The target is a fimbrial biogenesis chaperone from Salmonella enterica, possibly one domain of it: MDVADKVSWSVSGKTITATNPTPFYMNTSQASFNGKKLKMDKSYIPPFSDEKYPLPGNEIKGTVTWSVIGDYGETREKTFSVK
The starting binder is an antibody Fv with a heavy chain (H:) and a light chain (L:), each numbered sequentially from its first residue: VH: QVQLVQSGAEVKKPGASVKLSCKASGYTFTDYLIHWVRQAPGQSLEWLGWINGGAGGAQYSQKFQDRVTITRDTSARTSYMELSSLRSGDTAVYFCARADYKRRKPIFDYWGKGTLVTVSS VL: DIQMTQSPDSLAVSLGERATINCKSSQSLLLPGFPNNLLAWYQQKPGQPPKVLIYWTSKRASGVPDRFSASGSGTDFTLTISSLQAADVAVYYCHQQLSVPETFGQGTKVEIK
Every structure and every binding effect described here is computed, not measured, so read each one as a prediction.

Candidate 1: L:F34I with L:L98Q

Are L:F34I and L:L98Q, made together, likely to strengthen binding? No, the pair probably weakens it, and the baseline stays as it was. In the baseline, L:F34 in CDR-L1 packs against the target's P23 and F24, while L:L98 in CDR-L3 makes only slight contact with M1, V3 and K6. The model cannot place either new side chain with confidence, so their contacts can't be read. Isoleucine is smaller than phenylalanine and has no aromatic ring, which may cost some cover over P23 and F24. Because the mutations arrive together, neither can be blamed alone.

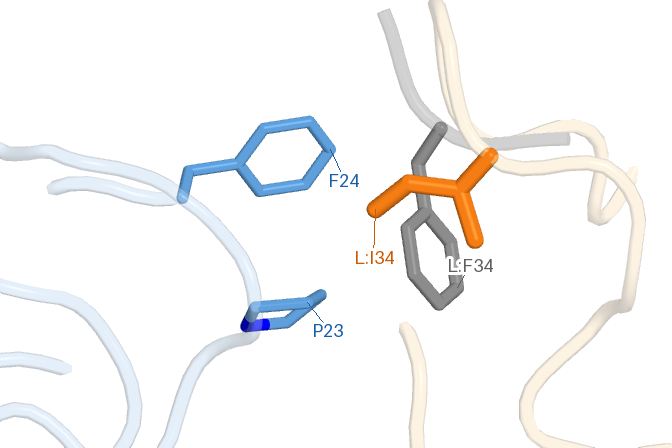
L:F34I beside the target's P23 and F24, with the old side chain in gray, the new one in orange and the target's residues in blue. Here and below, any dashes link polar atoms that lie close in one sampled model; the text follows the consensus of the predictions, so the two can differ.

Candidate 2: H:G57A

How would you classify the H:G57A variant: affinity-enhancing, affinity-reducing or neutral toward the target? Affinity-reducing, by prediction, so the baseline is unchanged. H:G57 sits in CDR-H2, where its backbone hydrogen-bonds to the target's S10. Alanine has a backbone too, so the bond is not ruled out on paper, but the variant's placement is too uncertain to show whether it survives. The one thing alanine adds is a methyl group, and a plausible reading is that there is little room for it this close to the target.

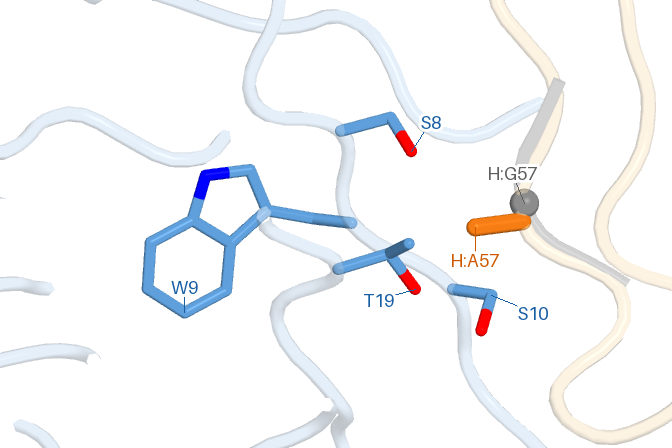
H:G57A with the target's S8, W9, S10 and T19.

Candidate 3: L:S99P with L:V100A

Is the combination of L:S99P and L:V100A harmful or helpful? Harmful, apparently, in the predicted ranking, and the baseline stands. Both residues lie in CDR-L3. Before the change, L:S99 packs on the target's M1 and L:V100 packs on K6. Afterward, neither position has a reliable modelled placement. Alanine is smaller than valine and offers less surface to lay against K6, which may be part of the loss. How much belongs to the proline next door is unknown.

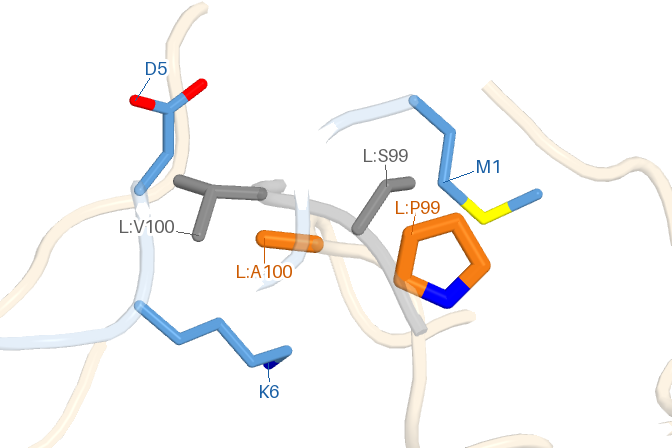
L:S99P and L:V100A near the target's M1, D5 and K6.

Candidate 4: L:F34K

Is the L:F34K variant predicted to strengthen or weaken binding to the target? Predicted to strengthen it, and by a large margin. This candidate becomes the new baseline, so L:K34 is carried forward. The phenylalanine packs on the target's P23 and F24. The lysine keeps the contact with F24, gives up the one with P23, and forms a salt bridge with D71. Pairing a positive charge with the target's negative one is the likeliest source of the gain. Other contacts shift as well: H:Y101 gains a hydrogen bond to the backbone of S49, L:L31 now packs on V3, and the backbone of L:S99 bonds to K6, while H:K102 loses its salt bridge with D50.

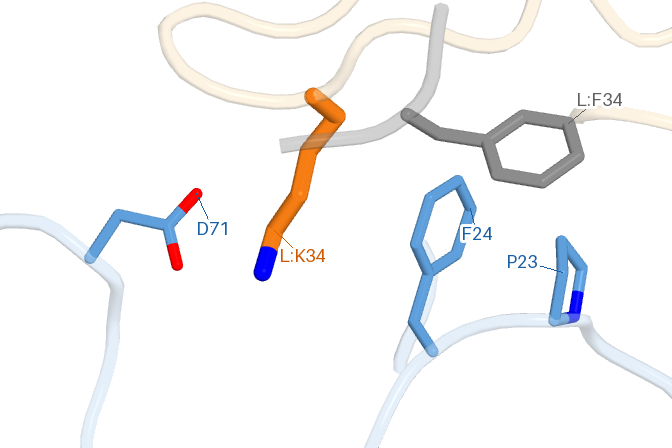
L:F34K with the target's P23, F24 and D71.

Candidate 5: H:R104Y with L:L98Y

Are H:R104Y and L:L98Y likely to strengthen binding as a pair? No, they probably weaken it, and the predicted drop is large. The baseline keeps H:R104 and L:L98. The contacts do not explain this result. In CDR-H3, arginine and tyrosine both pack on the target's F48; in CDR-L3, leucine and tyrosine both pack on M1. The model even shows H:K102 regaining its salt bridge with D50 and L:W56 packing on F48, against the loss of the hydrogen bond from H:Y101 to the backbone of S49. A similar list of contacts can evidently hide a large predicted difference, and nothing here tells which mutation matters more.

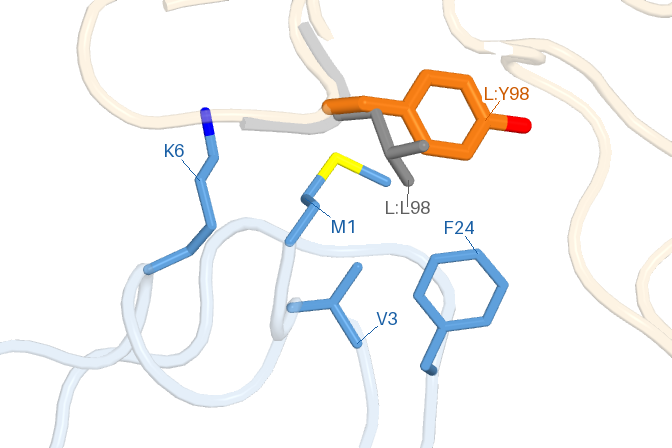
L:L98Y near the target's M1, V3, K6 and F24.

Candidate 6: L:L31I with L:S99R

How would you classify the variant carrying L:L31I and L:S99R? Affinity-reducing, by prediction, and the baseline does not move. In CDR-L1, isoleucine packs on the target's V3 and F24 just as leucine does. In CDR-L3, L:S99 packs on M1 and bonds through its backbone to K6. The arginine still packs on M1, and its side chain adds a hydrogen bond to the backbone of M1, but the backbone bond to K6 is gone. Arginine is also large and positively charged, which may sit poorly in a patch that already holds the target's positive K6.

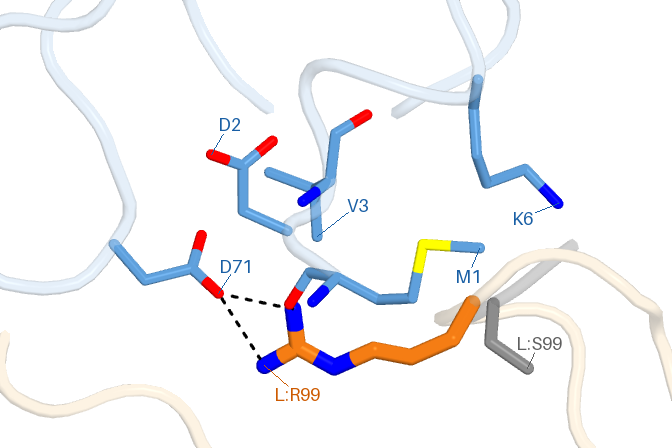
L:S99R with the target's M1, D2, V3, K6 and D71.

Candidate 7: L:L31I

Is L:L31I, now on its own, harmful or helpful? Neither, apparently: predicted binding is about the same, and the baseline keeps its leucine. Both side chains pack on the target's V3 and F24. They are greasy and equal in size, so a near-even swap is what simple chemistry would suggest. The result also sheds light on the previous candidate. With L:L31I close to neutral alone, most of that predicted loss probably comes from L:S99R.

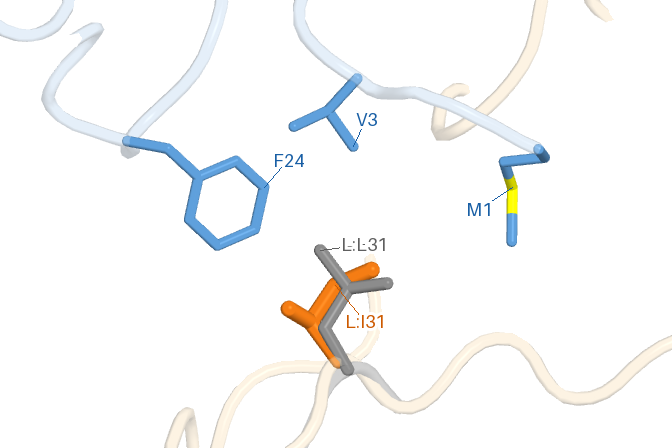
L:L31I beside the target's M1, V3 and F24.

Candidate 8: H:W50T

Is the H:W50T variant predicted to strengthen or weaken binding to the target? Predicted to weaken it, by a large margin, so the tryptophan stays in the baseline. H:W50, in CDR-H2, lays a broad aromatic side chain over the target's S8, T19 and P21. Threonine is far smaller and has no ring, so it probably cannot cover the same surface. The model finds no dependable placement for the variant.

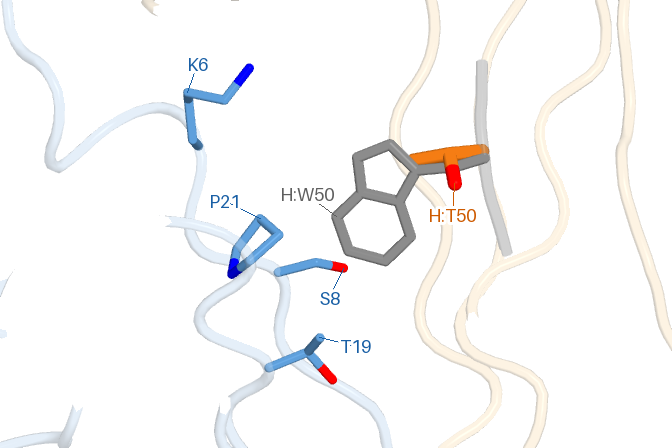
H:W50T, laid onto the earlier design's pose, with the target's K6, S8, T19 and P21.

Candidate 9: L:N36D with L:Q97L

Are L:N36D and L:Q97L likely to strengthen binding together? Yes, likely, and both enter the new baseline. L:N36, in CDR-L1, has no steady contact with the target, and the aspartate that replaces it only grazes P23. L:Q97, in CDR-L3, bonds to K6 through its backbone, and leucine keeps that bond, as might be expected when the side chain is not the part making it. Elsewhere the picture is mixed. H:K102 regains its salt bridge with D50 and L:W56 packs on F48, but H:Y101 loses its contacts with S49 and L:S99 loses its backbone bond to K6. The share owed to each mutation remains open.

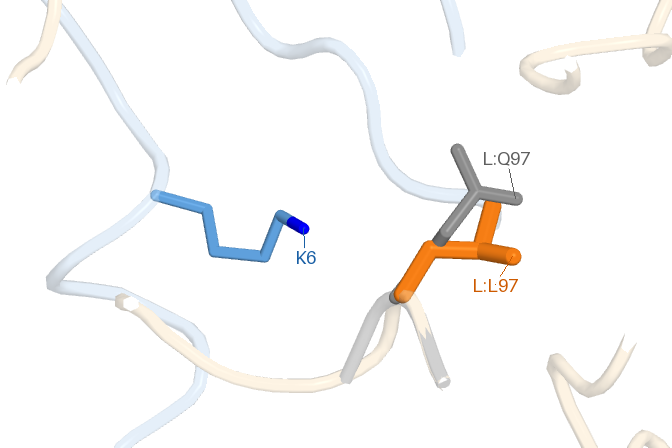
L:Q97L with the target's K6.

Candidate 10: H:A99L

How would you classify the H:A99L variant? Affinity-reducing, by prediction, and strongly so; the baseline keeps its alanine. H:A99 is in CDR-H3 but has no steady contact with the target, and neither does the leucine. The change shows up at a neighbor instead: H:P106 no longer packs on the target's F48. Leucine is bulkier than alanine, so it may be pushing the loop out of shape from within.

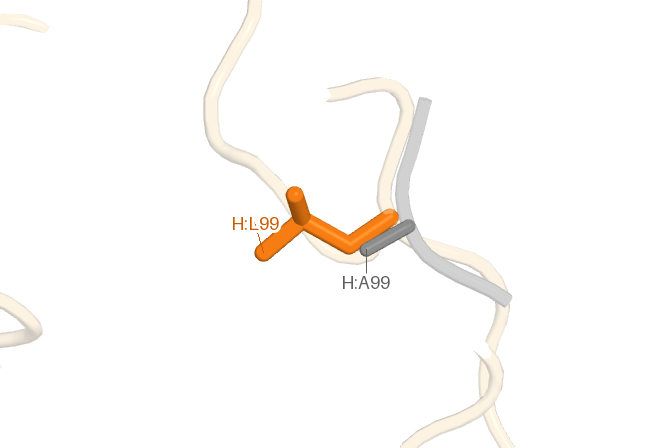
H:A99L, with no target residue close enough to be drawn.

Candidate 11: H:P106L

Is H:P106L harmful or helpful? Harmful, apparently, with a large predicted loss, and the baseline holds on to the proline. Both proline and leucine pack on the target's F48 from CDR-H3, so the direct contact survives. What disappears is the packing of L:W56 on that same F48. Proline is also more rigid than leucine, and a looser loop may be part of the cost, though the contacts alone don't settle it.

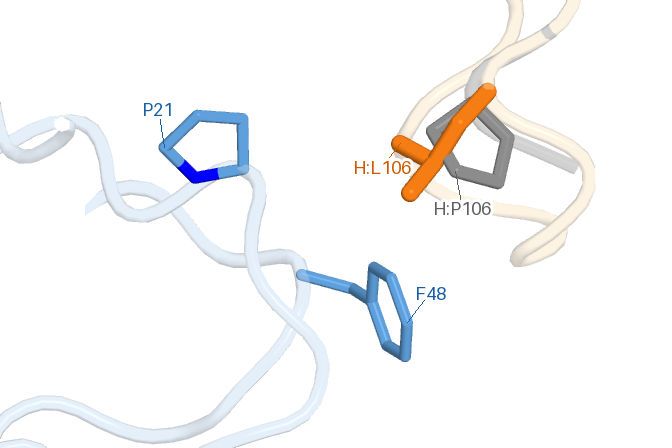
H:P106L with the target's P21 and F48.

Candidate 12: H:G57A with H:Y101D

Is the variant with H:G57A and H:Y101D predicted to strengthen or weaken binding? Predicted to weaken it, by a large margin, leaving the baseline as it was. H:G57 again offers its backbone to the target's S10. H:Y101, in CDR-H3, packs on T19, P21 and F48 and hydrogen-bonds to D50. Neither replacement has a trustworthy modelled position. Aspartate has no ring to pack with, and its negative charge would tend to repel D50. H:G57A already looked unfavorable alone in an earlier background, so the loss can't be assigned wholly to H:Y101D.

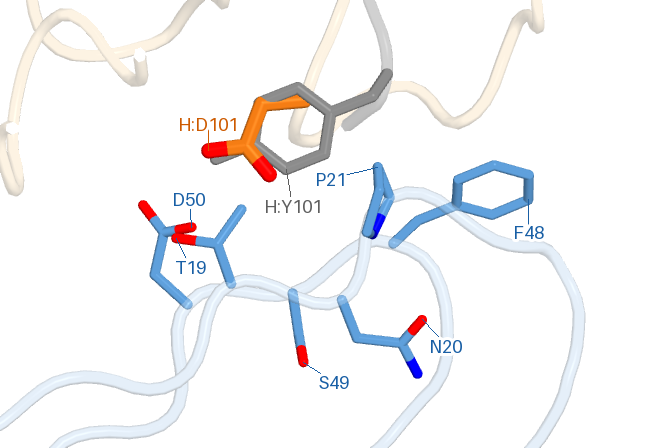
H:Y101D, laid onto the earlier design's pose, with the target's T19, N20, P21, F48, S49 and D50.

Candidate 13: L:P101S

Is L:P101S likely to strengthen binding? Yes, likely, and the serine joins the baseline. Position 101 in CDR-L3 has no steady contact with the target before or after. Its neighbors do change: the backbone of L:S99 again bonds to K6, and L:V100 now packs on D5. Serine lacks proline's rigid ring, which may let this stretch settle better against the target.

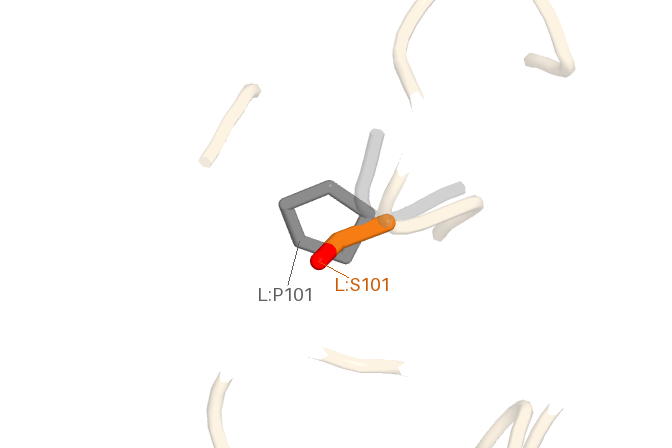
L:P101S, with no target residue close enough to be drawn.

Candidate 14: H:I107G with L:P35K

How would you classify the variant carrying H:I107G and L:P35K? Affinity-enhancing, by prediction, so both mutations are carried into the baseline. Neither H:I107 in CDR-H3 nor L:P35 in CDR-L1 has a steady contact with the target, and their replacements have none either. The contacts therefore offer no explanation, and the benefit can't be divided between the two.

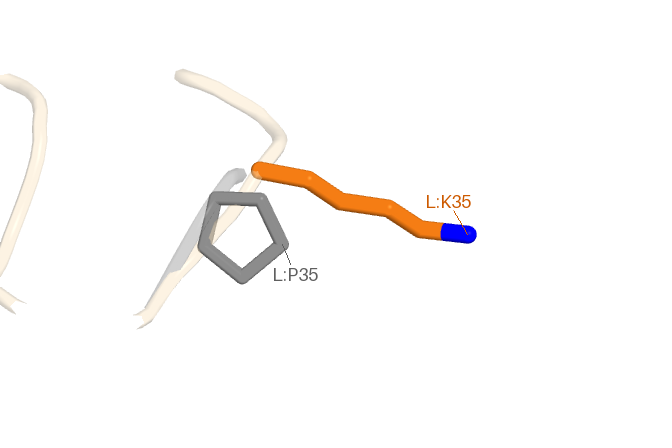
L:P35K, with no target residue close enough to be drawn.

Candidate 15: H:Y101K

Is H:Y101K harmful or helpful? Harmful, apparently, with a large predicted loss, so the baseline keeps its tyrosine. H:Y101 packs on the target's F48 and S49 and hydrogen-bonds to D50. The lysine trades all this for a salt bridge with D50, a partner H:K102 was already serving, and H:K102 loses its own salt bridge. L:L98 also stops packing on F24. The likely lesson is that a second positive charge near D50 does not replace an aromatic ring.

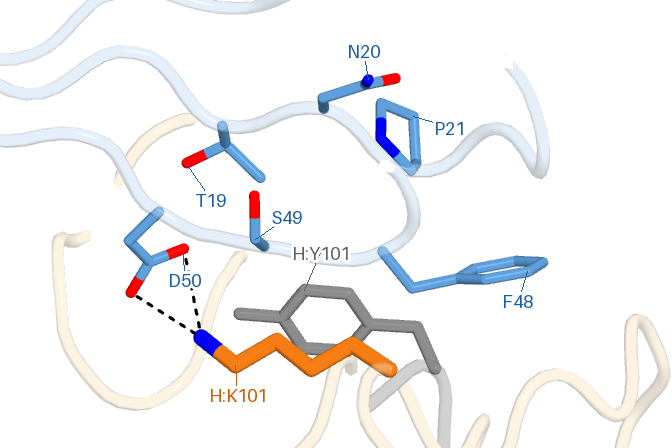
H:Y101K with the target's T19, N20, P21, F48, S49 and D50.

What this target wants from a binder

The best design overall is candidate 14, predicted to bind far better than the starting antibody. It carries L:F34K, L:P35K, L:N36D, L:Q97L, L:P101S and H:I107G: VH: QVQLVQSGAEVKKPGASVKLSCKASGYTFTDYLIHWVRQAPGQSLEWLGWINGGAGGAQYSQKFQDRVTITRDTSARTSYMELSSLRSGDTAVYFCARADYKRRKPGFDYWGKGTLVTVSS VL: DIQMTQSPDSLAVSLGERATINCKSSQSLLLPGKKDNLLAWYQQKPGQPPKVLIYWTSKRASGVPDRFSASGSGTDFTLTISSLQAADVAVYYCHQLLSVSETFGQGTKVEIK

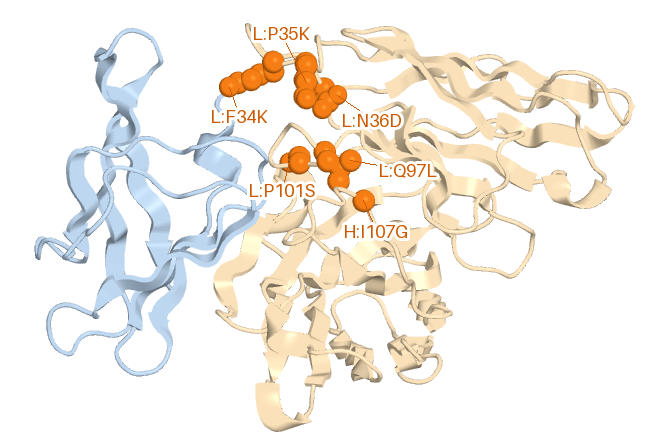
The whole final complex, with the target in pale blue, the binder in pale orange and the side chains that differ from the start as orange spheres.

On the heavy chain, the predictions favor a large aromatic at H:50, over the target's S8, T19 and P21, and a tyrosine at H:101, which can both pack on F48 and bond to D50. Aspartate and lysine both fare badly at H:101, though the aspartate came with a second mutation. Glycine looks best at H:57, where even alanine appears costly. Within CDR-H3, keep H:99 small and H:106 a proline, since changes there are predicted to hurt even when direct contacts barely change.

On the light chain, the clearest gain is a lysine at L:34, reaching D71 while still packing on F24. L:31 needs a greasy side chain, and leucine or isoleucine will do. A small serine at L:99 seems preferable to arginine, and perhaps to proline, which was tried only alongside another change. At L:97 the backbone makes the bond to K6, so leucine is tolerated there. The verdicts on L:98, L:100 and H:104 come only from paired mutations, so leaving those residues alone is the cautious choice.

Above all, the predictions favor matching charge to the target's acidic D50 and D71 without giving up the aromatic cover over P21 and F48. They also favor looking beyond direct contacts, because several helpful and harmful mutations never touch the target at all.